Interviewer: A tryptophan near the target's C-terminus stands out in this largely hydrophobic, helical site. The target is an exosortase system-associated protein of the TIGR04073 family, from Methylococcaceae, and the design is a 78-residue minibinder.

Target sequence: MKQFRTLTLATAFALMTLASGAQADSAQKFGRGLAGMTCGVLELPGNIVKETRAKGPIGIPVGLALGVGMIVTRELVGVYEFLTAPFPVPPGFRPILSPEYPWDYFK

Starting binder: SEEERLRRRARRFLRANRRIDRAKVRLARRVLRARLDAARRAGGPPGEVETLERYLEMLERVARKDDRIYDKFERLLQ

The two are predicted to dock like this:
Amino acid sequence: MKQFRTLTLATAFALMTLASGAQADSAQKFGRGLAGMTCGVLELPGNIVKETRAKGPIGIPVGLALGVGMIVTRELVGVYEFLTAPFPVPPGFRPILSPEYPWDYFK
Amino acid sequence: SEEERLRRRARRFLRANRRIDRAKVRLARRVLRARLDAARRAGGPPGEVETLERYLEMLERVARKDDRIYDKFERLLQ
């Protein structure tokens, strides 16, 4: 009983210390946050492109409205991801916004 | 014309944002390099040097992409 719980705790600790992938994922979150803070203005042309591709010319005014709102969102989420980069919040260091980077609208 | 006025405003706005964003990158780089140098000298927690090196590498990748994207948009607004 005691030995089994000790092995379980040791296994969990070893998995945490083998978190070299967590260091890489943390660095990706850091870079994602920085990109959101430094290229958030791209949300405007990005959303226009996205909505125009989806809806044709009516997508231009829709994309403009969404883009203005998304500039603010991208900057705020960017600050969050940048400041919390060492921590797995959300779990797995997963992106909060889509696309992951503002320049991905133009692929 | 109205279109030309809007294009000039867009260029000024883009350049202003580019300056601010370059300043953000310069500050982040300065802080990261200072922390990395301190960690190398003092021997910080296990993995701190590697984490800071990865952060700095990622910063430089983002900075290069930022510059490429801003260059593209500045050319489009000429």
């Amino acid at each position: 009983m005691k030995q089994f719980r000790t092995l379980t705790l040791a296994t969990a600790f070893a998995l945490m210390t083998l978190a070299s992938g967590a260091q890489a994922d943390s660095a990706q979150k850091f870079g994602r946050g920085l990109a959101g803070m430094t290229c958030g203005v791209l949300e405007l042309p990005g959303n226009i492109v996205k909505e125009t591709r989806a809806k044709g010319p009516i997508g231009i005014p829709v994309g403009l409205a969404l883009g203005v709102g998304m500039i603010v969102t991208r900057e705020l989420v960017g600050v969050y991801e940048f400041l919390t980069a060492p921590f797995p919040v959300p779990p797995g260091f997963r992106p909060i916004l889509s696309p992951e980077y503002p320049w991905d609208y133009f692929k | 014309s109205e279109e030309e006025r809007l294009r000039r405003r867009a260029r000024r706005f883009l350049r202003a944002n580019r300056r601010i964003d370059r300043a953000k990158v310069r500050l982040a780089r300065r802080v990261l390099r200072a922390r990395l140098d301190a960690a190398r000298r003092a021997g910080g927690p296990p993995g701190e040097v590697e984490t800071l090196e990865r952060y700095l590498e990622m910063l430089e990748r983002v900075a290069r992409k930022d510059d490429r994207i801003y260059d593209k948009f500045e050319r489009l607004l000429q």

How are variants judged?

Designer: Each is compared with the parent sequence, meaning the best design so far. All structures and binding outcomes here are computed, and none is measured.

Interviewer: What is the expected affinity change for the Y55->W variant?

Designer: A large decrease. Y55, on the binder's second helix, hydrogen-bonds to target S26 and rests against S26, A27 and F30. With tryptophan, no reliable complex emerges. The larger ring probably fits badly, and it lacks tyrosine's hydroxyl.

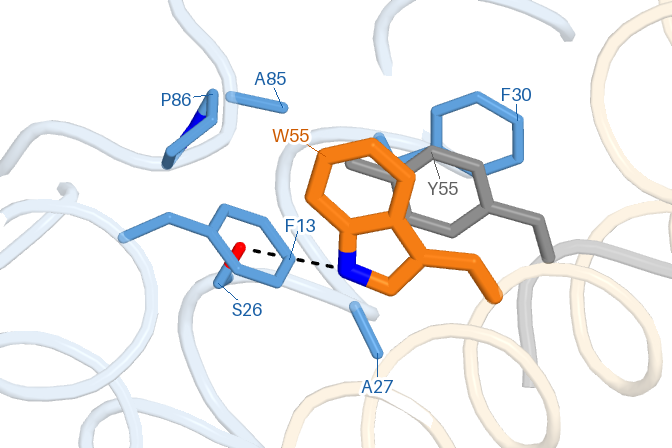
Y55->W near target S26, A27 and F30, with the old side chain gray, the new one orange and target residues blue. Only one of the repeated predictions is pictured each time, with dashes for its possible hydrogen bonds; the text follows the consensus of the predictions, so the two can differ.

Interviewer: Is this binder improved by Y55->H?

Designer: It appears not; predicted binding worsens sharply, and again the binder cannot be placed with confidence. Histidine may be too short and polar to reach target S26 while covering F30. Y55 stays.

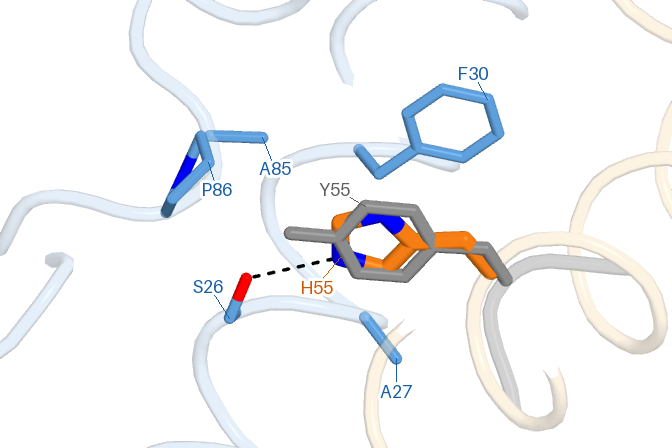
Y55->H beside target S26, A27 and F30.

Interviewer: Does R54->H make this a weaker binder?

Designer: Yes, it is predicted to be weaker. R54, on the second helix, lies against target Q23, whereas histidine only grazes Q23 and A27. Binder L59 gains contact with target F30, but binder T51 and D66 lose their hydrogen bonds, and binder F73 loses target F106. The rigid ring may shift how the helix sits.

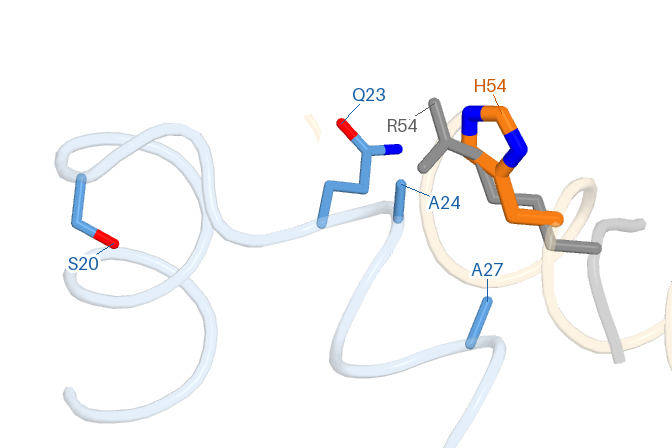
R54->H with target Q23, A24 and A27.

Interviewer: Does binding get worse or better with A28->V?

Designer: Better, the prediction says. On the first helix, A28 hardly reaches target F82, while valine settles against both F30 and F82. Its branched, nonpolar side chain probably fills a gap beside these rings. This becomes the parent sequence.

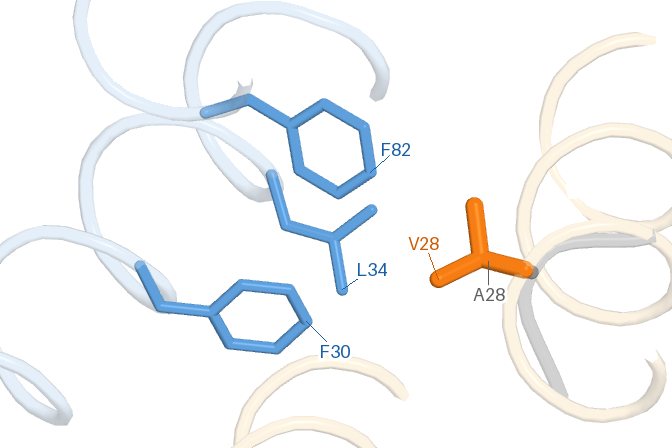
A28->V among target F30, L34 and F82.

Interviewer: Is P45->L + P46->N worth pursuing?

Designer: Not for binding, which is expected to stay about the same. Neither proline in the binder's loop holds a lasting target contact. Nor does the leucine, and the asparagine only brushes target L18. The prolines stay.

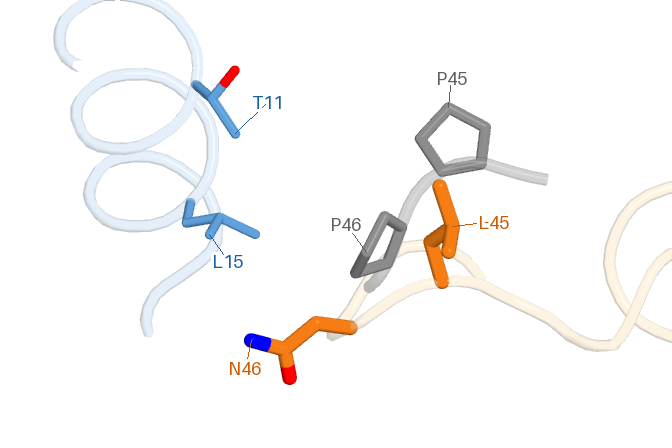
P45->L + P46->N with target T11 and L15.

Interviewer: What affinity change is expected for G47->L + K65->L?

Designer: A large decrease, with no dependable bound structure. In the parent sequence, loop residue G47 skims target Q23, and K65 on the second helix lies against target W103. Leucine could crowd the loop or suit the tryptophan less well than lysine, but the two effects cannot be separated.

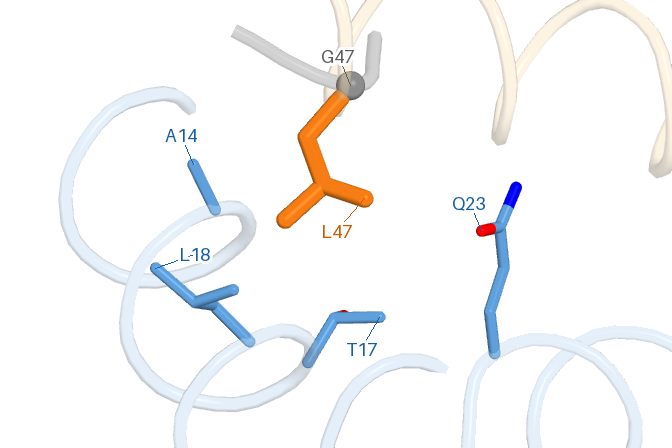
G47->L near target T17, L18 and Q23.

Interviewer: Is the binder improved by D66->M?

Designer: It appears so in the prediction. D66, on the second helix, hydrogen-bonds to target T38 and touches C39. Methionine gives up that bond and lies against both. Binder M58 also gains contact with target A27, although binder D21 now sits near the like-charged target E75. Removing a charge from a mostly nonpolar patch is the likely benefit. The parent sequence takes M66.

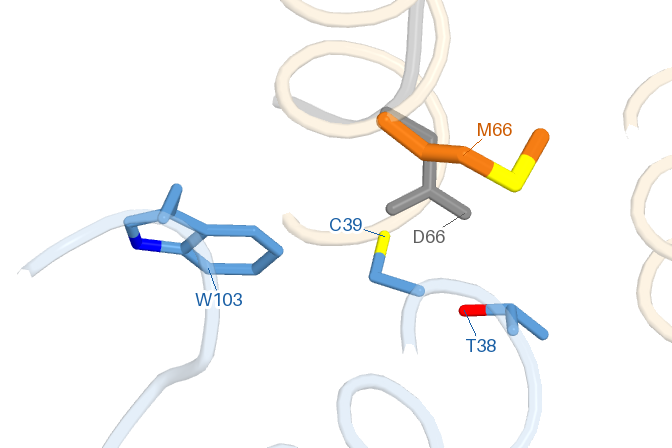
D66->M beside target T38, C39 and W103.

Interviewer: Does N17->E + D21->A weaken binding?

Designer: No, modelled binding is stronger. On the first helix, glutamate rests against target V41, which asparagine only grazes. Alanine keeps the contact with target T38 and removes the negative charge near E75. Binder M58 and I69 gain contacts with target F30 and W103 respectively, and binder Y70 hydrogen-bonds to the target's T38 backbone. Relief of repulsion is plausible, but neither replacement can be credited alone. Both join the parent sequence.

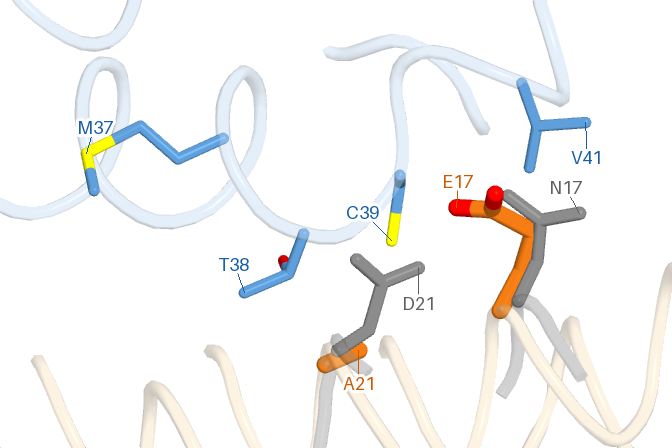
N17->E + D21->A with target M37, T38 and V41.

Interviewer: Is F73->Y worth pursuing for binding?

Designer: No, it is predicted to bind worse. F73, late in the second helix, nestles against target L42, P45 and F106. Tyrosine loses P45, perhaps because its hydroxyl is poorly accommodated in this nonpolar patch.

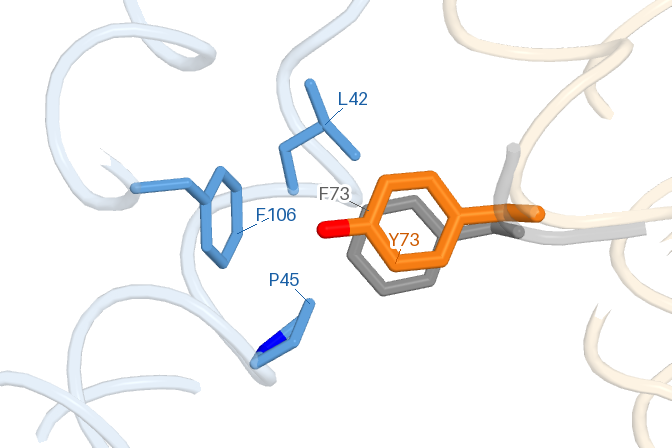
F73->Y among target L42, P45 and F106.

Interviewer: What is the expected affinity change for V31->M?

Designer: None to speak of. Neither side chain at this first-helix position engages the target consistently, so valine stays.

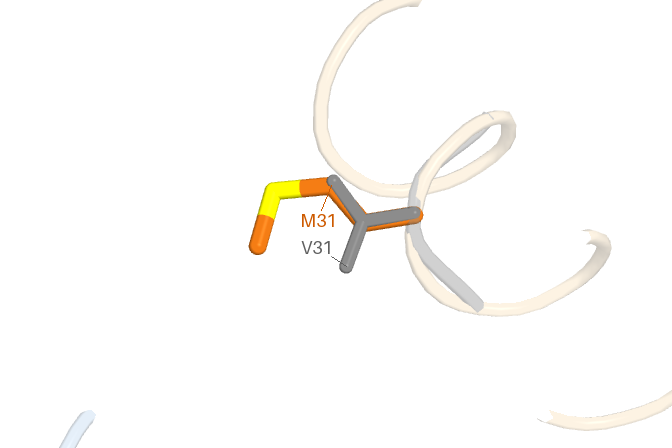
V31->M, with no target residue close enough to draw.

Interviewer: Is the binder improved by R54->L?

Designer: It appears not; computed binding hardly changes. Leucine leans on target Q23 as arginine does. That suggests the charge is dispensable, and that histidine's difficulty lies in its shape. The parent sequence keeps R54.

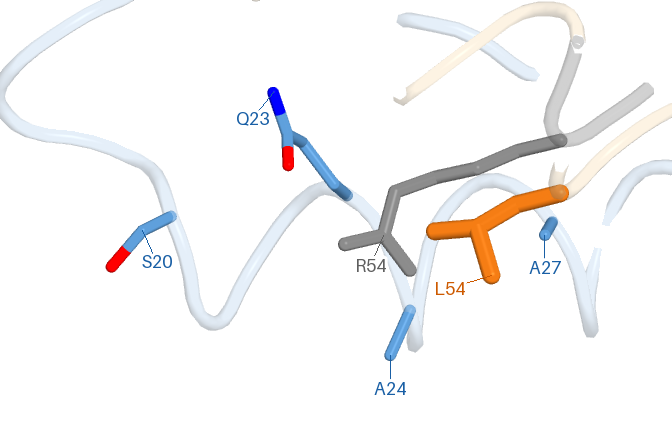
R54->L near target Q23, A24 and A27.

Interviewer: Does R54->L + I69->T make it a weaker binder?

Designer: No, predicted binding is about the same. Leucine again meets target Q23. I69, on the second helix, touches target L42, W103 and F106, and the smaller threonine lets go of F106 at no evident cost. Neither replacement is kept.

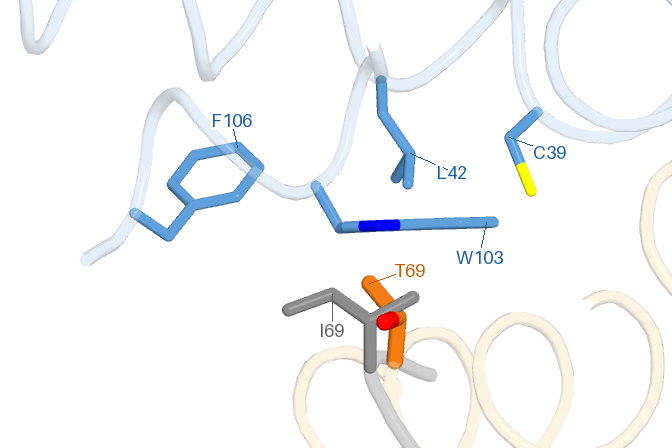
I69->T with target L42, W103 and F106.

Interviewer: Does binding get worse or better with E48->V?

Designer: Most likely neither, by the prediction. At the start of the second helix, neither glutamate nor valine makes lasting contact with the target.

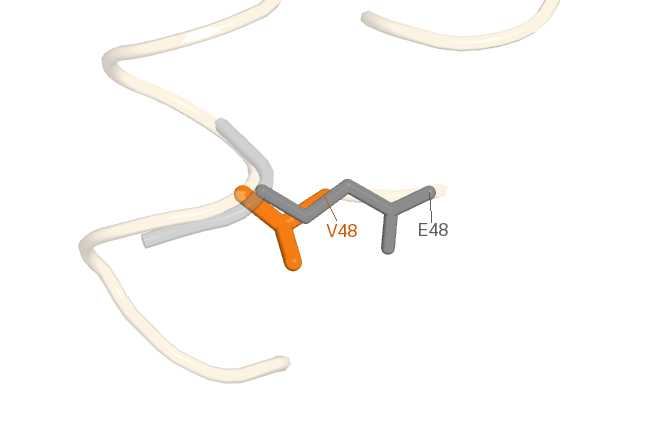
E48->V, with no target residue near enough to show.

Interviewer: Is K24->R + F73->A worth pursuing?

Designer: No, it is expected to bind far worse. On the first helix, arginine keeps lysine's hydrogen bond to the target's M37 backbone and its salt bridge to E75, but loses contact with T38. Alanine at 73 abandons target L42, P45 and F106, while binder L59 gains target F30. Losing the ring is the likelier cause, given the tyrosine result, though arginine may contribute.

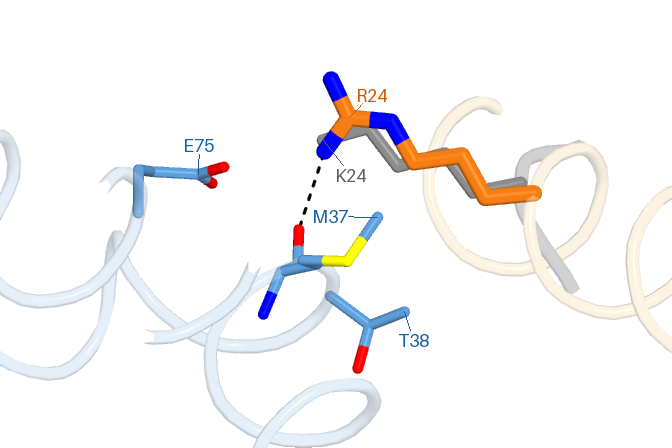
K24->R beside target M37, T38 and E75.

Interviewer: What affinity change is expected for D37->A + Y70->F?

Designer: Essentially none. Binder position 37, on the first helix, has no stable contact either way. On the second helix, phenylalanine loses Y70's hydrogen bond to the target's T38 backbone and only skims T38, C39 and V41. That bond seems to add little.

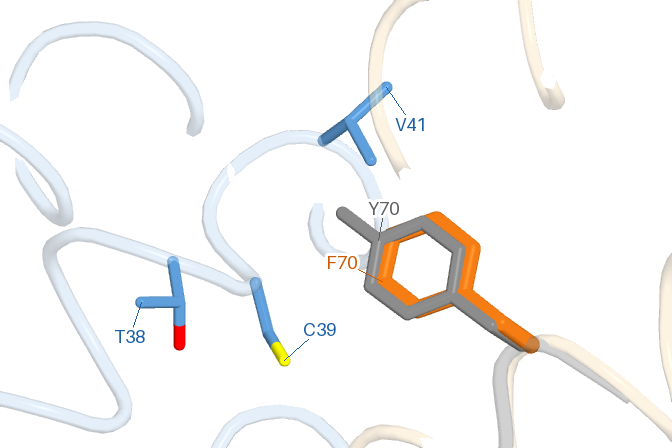
Y70->F near target T38, C39 and V41.

Interviewer: Is the binder improved by M66->A + I69->T?

Designer: It appears not; modelled binding stays about level. Alanine trades methionine's packing against target T38 and C39 for faint contact with C39 and W103, and threonine retains only target L42. This suggests that the gain from D66->M owes more to removing aspartate than to adding bulk.

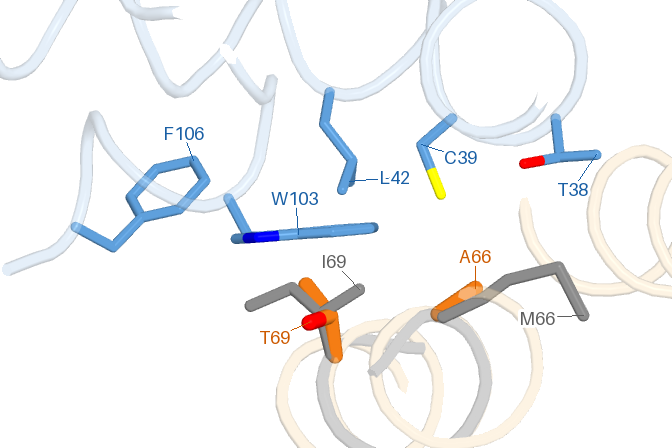
M66->A + I69->T with target T38, C39, L42 and W103.

Interviewer: Does I69->T alone weaken binding?

Designer: No, it is predicted to be essentially unchanged. Threonine keeps target L42 and W103 and loses F106. Being branched like isoleucine, it may preserve enough of the fit. I69 stays.

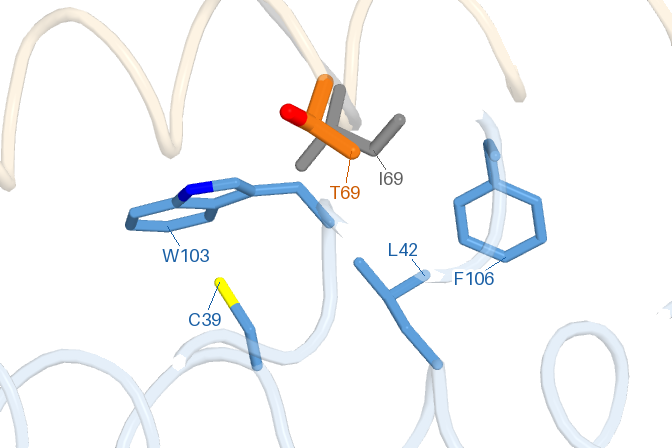
I69->T beside target C39, L42, W103 and F106.

Interviewer: Which design comes out best overall?

Designer: The one carrying N17->E + D21->A + A28->V + D66->M. It is predicted to bind far better than the start, with a confidently modelled interface.

Its sequence: SEEERLRRRARRFLRAERRIARAKVRLVRRVLRARLDAARRAGGPPGEVETLERYLEMLERVARKMDRIYDKFERLLQ

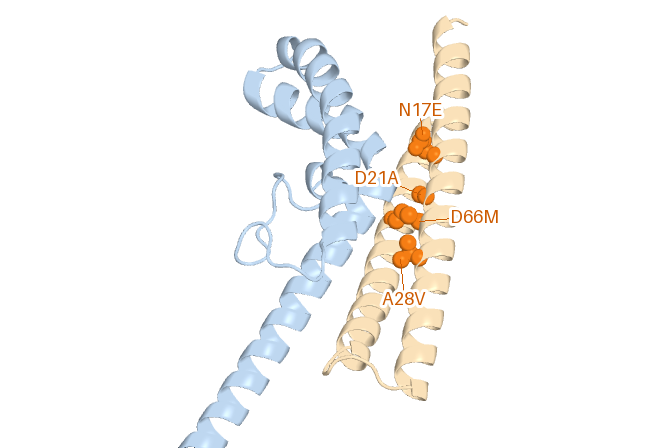
The whole final complex, with the target pale blue, the binder pale orange and side chains that differ from the start as orange spheres.

Interviewer: So what does this target want from a binder?

Designer: The predictions favor two helices covering its nonpolar surface, anchored by well-fitted aromatic residues. Binder position 55 prefers tyrosine, which bonds to target S26 and covers A27 and F30. Position 73 prefers phenylalanine against target L42, P45 and F106. Between them, the predictions favor valine at 28 beside target F30 and F82, and an uncharged side chain at 66 by target T38 and C39. Alanine at 21 and glutamate at 17 are favored as a pair.

They argue against tryptophan or histidine at 55, histidine at 54, tyrosine at 73 and aspartate at 66. Binder K24, G47 and K65 are safest retained, though the evidence comes only from paired replacements. Positions 69 and 70 tolerate the modest changes tried, and replacements away from the interface bring no predicted gain.